# Fitting a helical minibinder to a helix-turn-helix domain

A polar protein surface is awkward to bind, because every charged or hydrogen-bonding group that gets covered gives up water and needs something in return. This site on a helix-turn-helix domain-containing protein posed that problem, with arginine, glutamine and serine side chains interspersed among hydrophobic ones.

Target: MNLRDYLKEKHITQLQFGKLTGLSQVHVSRVLGGYERFSPEKALRVAEVTNFEVTPHELRPDIYPNPTDGLPVGFKANTPNASELIHENQA

Starting 90-residue minibinder: LKAIKDAFYEASFRIQDRFNSPLAKQATEVYEERKKGLSSAGAKEALSEQVDAEGDAIAEPFWAVDDKIESRFEAEMKKLEKLLGGSSNN

Computed backbone of the complex, before any changes:
Amino acid sequence: MNLRDYLKEKHITQLQFGKLTGLSQVHVSRVLGGYERFSPEKALRVAEVTNFEVTPHELRPDIYPNPTDGLPVGFKANTPNASELIHENQA
Amino acid sequence: LKAIKDAFYEASFRIQDRFNSPLAKQATEVYEERKKGLSSAGAKEALSEQVDAEGDAIAEPFWAVDDKIESRFEAEMKKLEKLLGGSSNN
Repeated sequence: MNLRDYLKEKHITQLQFGKLTGLSQVHVSRVLGGYERFSPEKALRVAEVTNFEVTPHELRPDIYPNPTDGLPVGFKANTPNASELIHENQA
Repeated sequence: LKAIKDAFYEASFRIQDRFNSPLAKQATEVYEERKKGLSSAGAKEALSEQVDAEGDAIAEPFWAVDDKIESRFEAEMKKLEKLLGGSSNN
């Protein structure tokens, strides 16, 4: 799912998300507004904080071109599609 | 009670978006103006982080208001849940 929908579904404000990720709230707002993009490291950090419900691929498809890029080995999502995205295709 | 919470948070996100979108635009405009004298990627990145921090400091009082509103709403919802959930002693 995209980051904006994730925050809405979980009732997490952009400020709270900045604190959870260690990022400036303004930086989060700039990225969500389309004025900026997360660096590769920040994209991984954001994905990790969301428990990979938002993937590195979704945040930076130019850097993580495969849907499973940046996911932990053996990752199992709560959906069959996310489970398909994991290790079995990467190995 | 779920429908009431969903309506509150949808309205809250619309309000936050109306504040956060202009803030993000203004911060980007400040960054773009200040970076005109810089040529290195490292200097531009440092400037971007500085602009982000300045924006955070300016906007923090507005975010604190939003936090208070949310806390008040959750407190009132908790009272309603107790009243409707039948957890009261008799």

All structures and outcomes here are computed predictions, so real binding may differ. Each variant was made from the best design so far, called the parent, and compared with it. Mutations always refer to the binder, which met the target through its helices 1 and 2.

## 1. D52E

D52E ranked about level with the parent and was not kept. On helix 2, D52 had formed a salt bridge with target R30 and a hydrogen bond with target H27. Glutamate, one methylene longer, preserved these but lost a backbone hydrogen bond to target S24. The extra reach apparently added nothing.

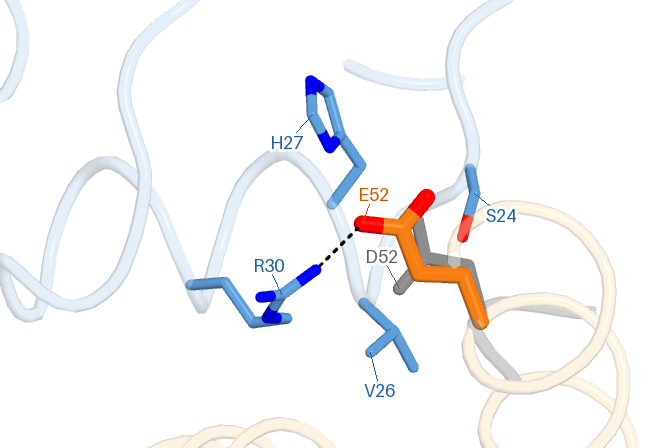
D52E, with the old side chain in gray, the new one in orange, and target S24, V26, H27 and R30 in blue. Only one of the repeated predictions is pictured each time, with dashes for its possible hydrogen bonds; some don't hold up in repeat predictions, and the text doesn't count them.

## 2. W63Q

With W63Q, the design ranked worse. The helix 2 tryptophan had rested against target L15 and Q25 and hydrogen-bonded to the latter. Glutamine can also hydrogen-bond, so the missing ring surface was a likely cause, although the variant could not be placed reliably on the target.

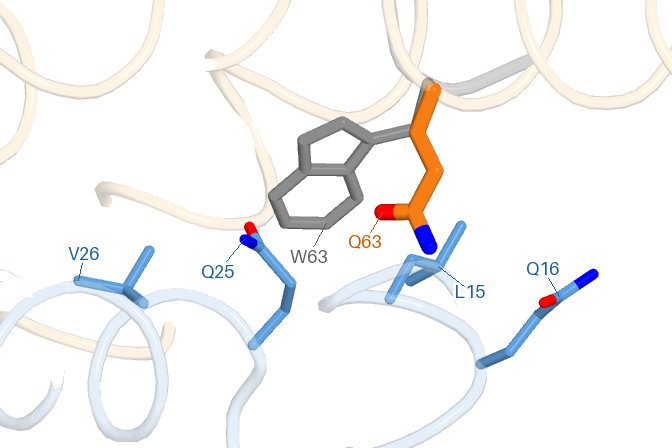
W63Q laid onto the parent's pose, near target L15 and Q25.

## 3. P22A and D52N

Together, P22A and D52N ranked better and were carried forward. Position 22, in helix 1, had no consistent target contact before or after. N52 traded the salt bridge for hydrogen bonds to target R30 and E36, and binder S48 also reached E36, while binder F13 lost some packing. A neutral amide may suit neighboring opposite charges better than a carboxylate does. Removing proline could also have steadied the helix, so neither mutation can claim the gain alone.

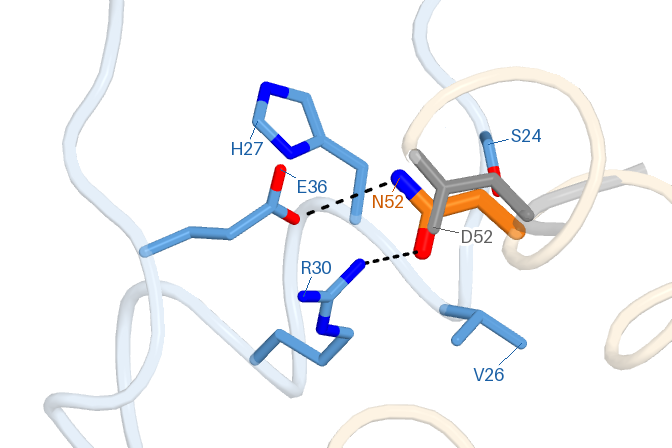
D52N among target S24, V26, H27, R30 and E36.

## 4. D56L

D56L left the ranking essentially unchanged, so aspartate stayed. D56, on helix 2, had hydrogen-bonded to target S24 and the backbone of target Q25 and V26. Leucine only grazed these residues and target L15. The contacts did not explain why losing that network cost so little.

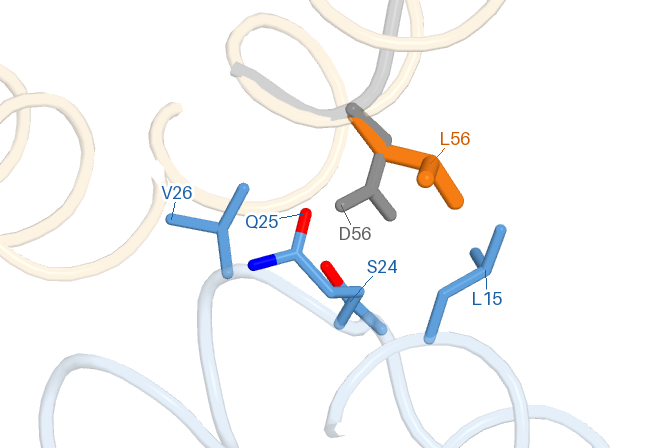
D56L beside target L15, S24, Q25 and V26.

## 5. T28W and S48Q

The combination of T28W and S48Q ranked worse. T28 on helix 1 and S48 on helix 2 had both hydrogen-bonded to target R30, with T28 also lying against target Y35. Larger side chains may have crowded the arginine, but no dependable pose emerged to show this.

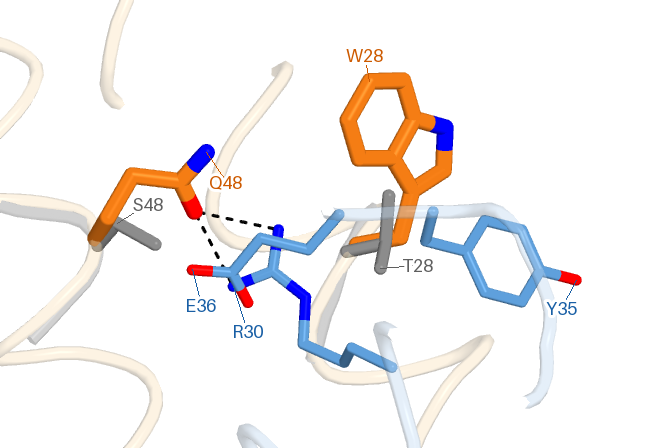
T28W and S48Q around target R30, Y35 and E36.

## 6. S48R and D56M

S48R with D56M ranked far worse. Arginine put a positive charge where serine had bonded to target R30, and methionine could not replace aspartate's hydrogen bonds around target S24. Since leucine had been tolerated at 56, repulsion at 48 was a reasonable suspect, though the binding geometry was uncertain and neither mutation was tested alone.

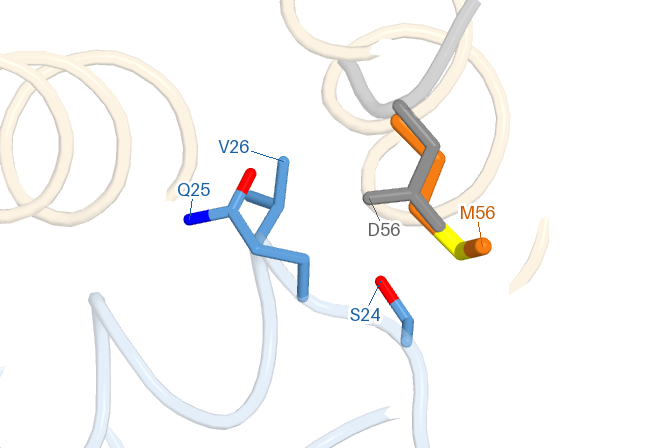
D56M overlaid on the parent's pose, with target S24, Q25 and V26.

## 7. N52W and D56H

The variant carrying N52W and D56H also ranked far worse. Bulky rings replaced short polar side chains one helical turn apart, where the parent had fitted closely against target S24 through H27. A steric mismatch seemed plausible, but the complex could not be modelled with confidence.

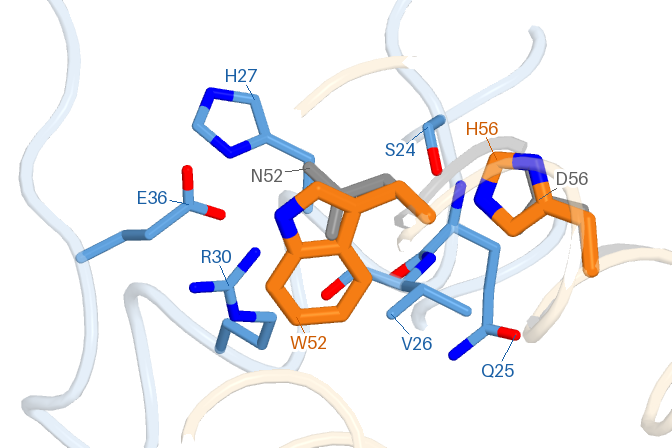
N52W and D56H on the parent's pose, facing target S24 through H27, R30 and E36.

## 8. Y31Q and D56H

Pairing Y31Q with D56H gave a far worse ranking. Y31, on helix 1, had only brushed target R30, and the variant had no trustworthy pose. Histidine at 56 was common to this variant and the previous one, which suggested a poor fit against the target backbone without isolating it.

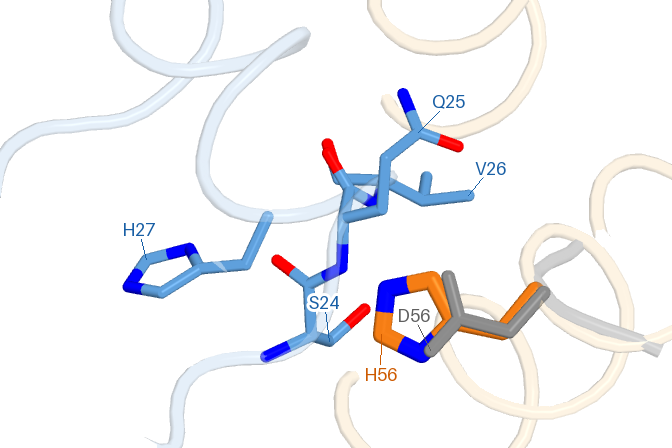
D56H superimposed on the parent's pose, beside target S24 through H27.

## 9. D56L and E70I

D56L plus E70I ranked much like the parent, and neither was retained. Leucine again made only glancing contact around target S24, while position 70 on helix 2 engaged the target steadily in neither form. Aspartate at 56 again appeared replaceable.

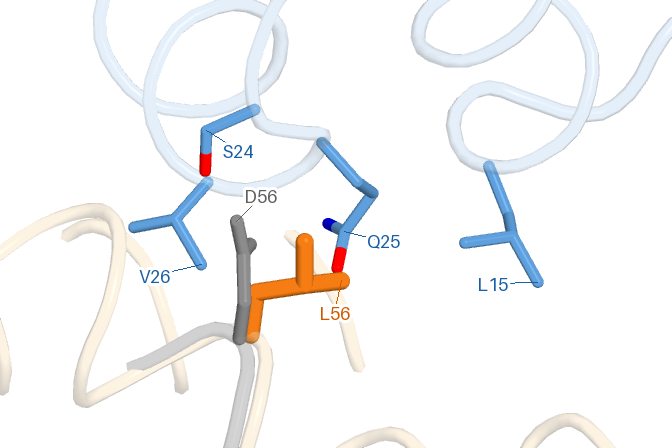
D56L near target L15, S24, Q25 and V26.

## 10. W63Y

W63Y ranked better and joined the parent. Tyrosine kept the packing against target L15 and Q25, although tryptophan's hydrogen bond to Q25 was absent from this model. A smaller ring with a polar tip may have fitted this partly hydrophobic, partly polar patch more comfortably.

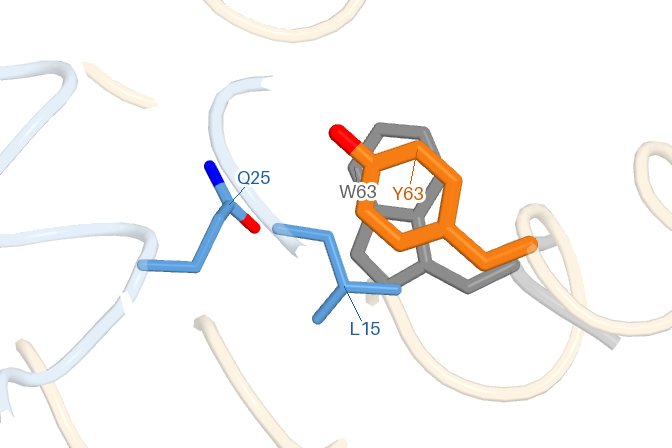
W63Y against target L15 and Q25.

## 11. S48D

The ranking worsened with S48D. Serine had hydrogen-bonded to target R30 and E36. Aspartate gained a salt bridge with R30 but sat close to the negative E36, and binder N52 lost its bond to that glutamate. Repulsion probably outweighed the new attraction, a hazard whenever a charge is matched to just one of its neighbors.

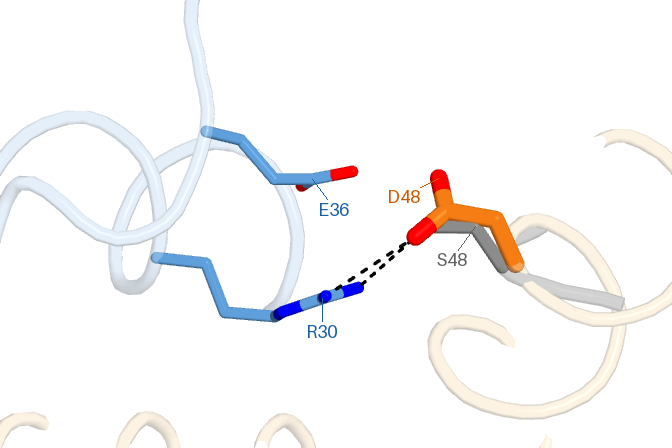
S48D beside target R30 and E36.

## 12. Y63F

Y63F ranked worse than its tyrosine parent. Phenylalanine still lay against target L15 and Q25, so the contacts offered no explanation. The only chemical difference was the hydroxyl, which may have helped by interacting with water or the nearby glutamine.

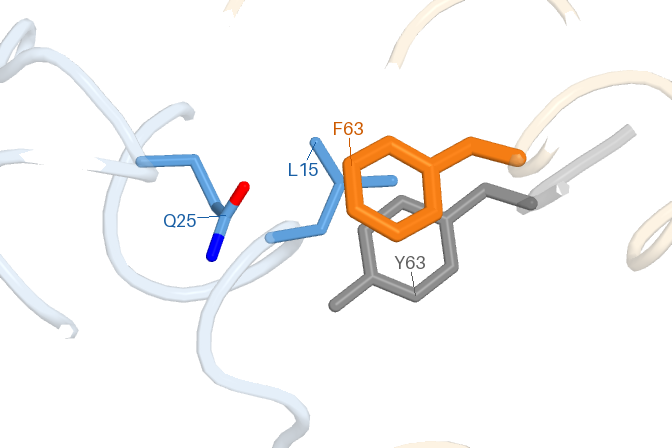
Y63F next to target L15 and Q25.

## 13. T28E and Y63I

Introducing T28E and Y63I made the design rank worse. E28 formed a salt bridge with target R30 and stayed against target Y35. I63 reached target L15 but no longer Q25, and binder Q16 lost contact with target T13. Losing the ring was a plausible cause, though glutamate's share could not be separated.

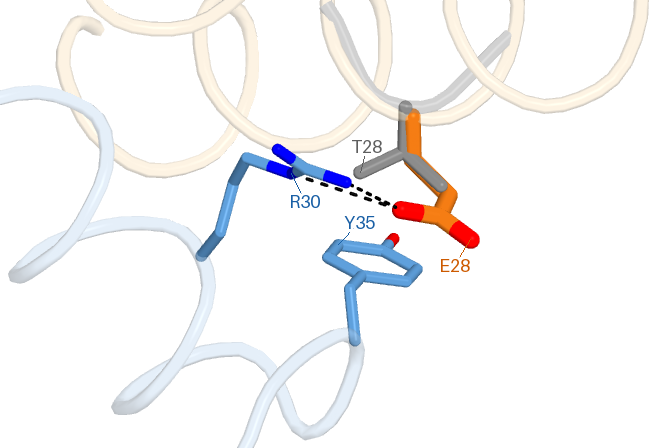
T28E with target R30 and Y35.

## 14. N20H and Y31L

N20H and Y31L, both in helix 1, ranked worse together. Histidine preserved asparagine's contact with target Q14 and its hydrogen bond to target Q25, and added packing against Q25. Leucine, like tyrosine, merely skimmed target R30. Nothing in these contacts accounted for the decline.

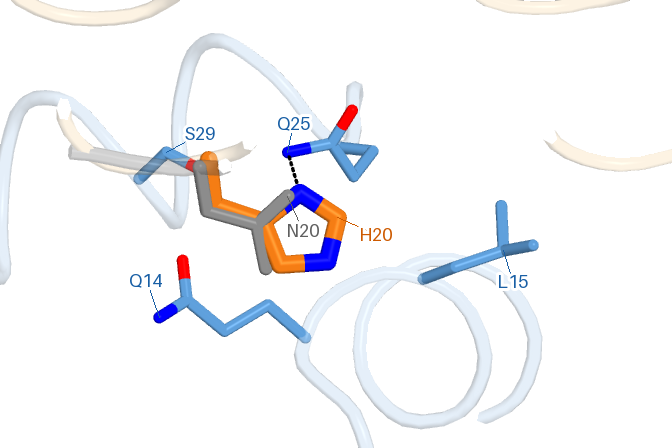
N20H among target Q14, L15, Q25 and S29.

## 15. D56V

On its own, D56V ranked worse. Valine touched target V26 but gave up the hydrogen bonds to target S24 and the adjoining backbone. Leucine had lost them without penalty in an earlier parent, so shape may have mattered: valine branches close to the backbone and is less favorable in helices.

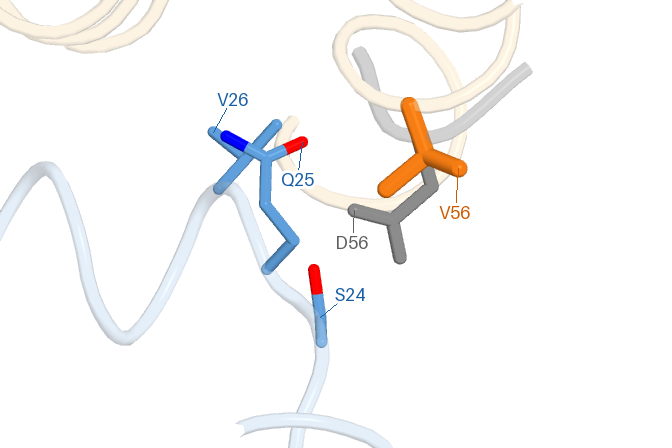
D56V facing target S24, Q25 and V26.

## 16. D17Y

D17Y made no appreciable difference to the ranking and was left behind. On helix 1, the salt bridge to target R4 became a hydrogen bond. Binder F13 and Q16 gained contacts along target loop residues H11 to T13, while binder N20 lost its bond to target Q25. These changes may have cancelled out.

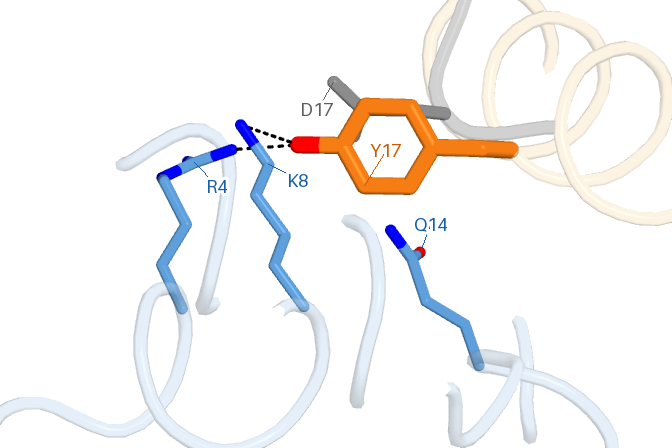
D17Y near target R4, K8 and Q14.

## 17. D66M

D66M ranked better, making this variant the new parent. Neither residue at this helix 2 position contacted the target consistently. Elsewhere, binder F13 regained target H11, and binder N20 lost its hydrogen bond to target Q25. The benefit was presumably indirect, perhaps from methionine's greater helix propensity or the removal of a charge.

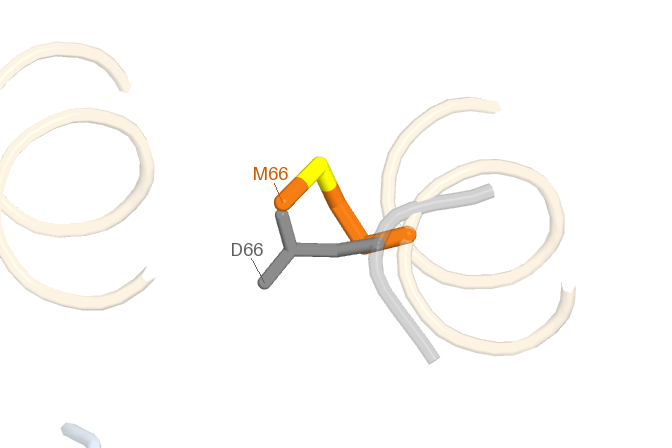
D66M, with no target residue close enough to be drawn.

## 18. Y63E

A worse ranking followed Y63E. In this parent, tyrosine had covered target L15 and Q25 and also hydrogen-bonded to Q25. Glutamate retained only L15, and binder F13 lost target H11 and T13. A flexible, charged side chain seemed a poor substitute for the ring.

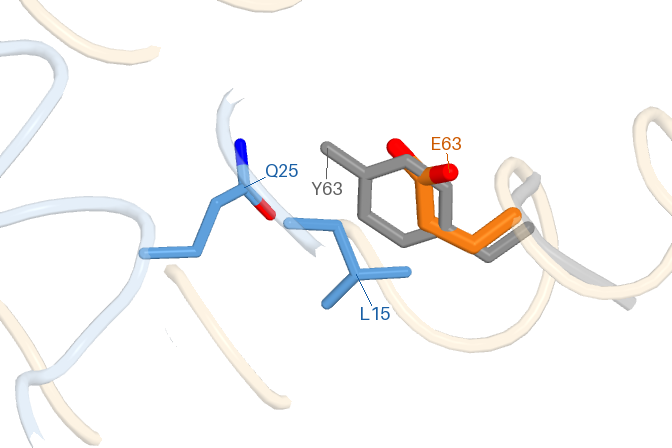
Y63E beside target L15 and Q25.

## 19. F13P and G55A

F13P combined with G55A ranked far worse. F13 had nestled against target K8, H11, I12 and T13, whereas proline made no lasting contact and may have distorted helix 1. On helix 2, alanine packed against target V26, which glycine had scarcely reached. Proline was the likelier cause, although the mutations were not separated.

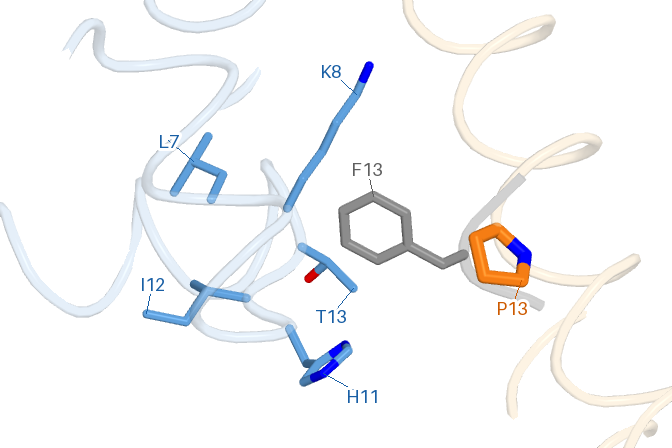
F13P alongside target L7, K8, H11, I12 and T13.

## The final design and what the target wants

The best design came from variant 17. It carried P22A, D52N, W63Y and D66M, ranked far better than the start, and had a confidently predicted interface.

Final sequence: LKAIKDAFYEASFRIQDRFNSALAKQATEVYEERKKGLSSAGAKEALSEQVNAEGDAIAEPFYAVMDKIESRFEAEMKKLEKLLGGSSNN

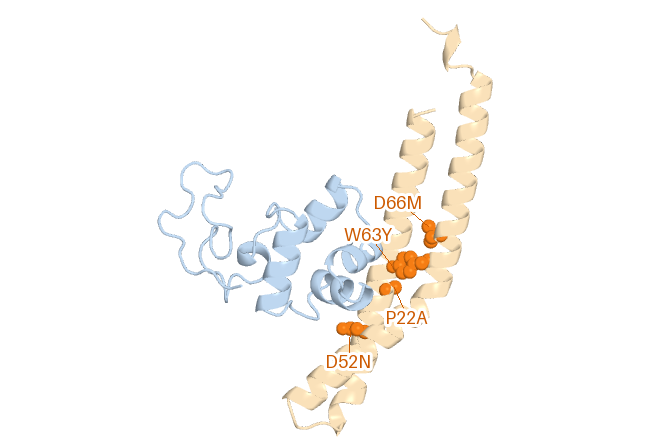
The final complex, with the target in pale blue, the binder in pale orange, and side chains that differ from the start as orange spheres.

The predictions favor aromatic packing on either side of a compact polar center. At binder position 63, tyrosine suited target L15 and Q25 best among the residues tried, ahead of tryptophan and phenylalanine. On helix 1, F13 covered the target's H11 loop, while L23, A24 and K25, which were never varied, lay against the region of target V26 and Y35.

Around target R30 and E36, the preferred binder residues were small, neutral hydrogen bonders: T28, S48 and N52. Binder D56 matched target S24 and the adjacent backbone, though leucine was tolerated there, just as tyrosine could replace binder D17 opposite target R4. Helix-friendly A22 and M66 accompanied gains without steady target contact.

The predictions argue against a negative charge at binder position 48, valine at 56 and nonaromatic residues at 63. Less directly, from paired mutations, they also disfavor bulky replacements at 28, 48 and 52, histidine at 56 and proline at 13.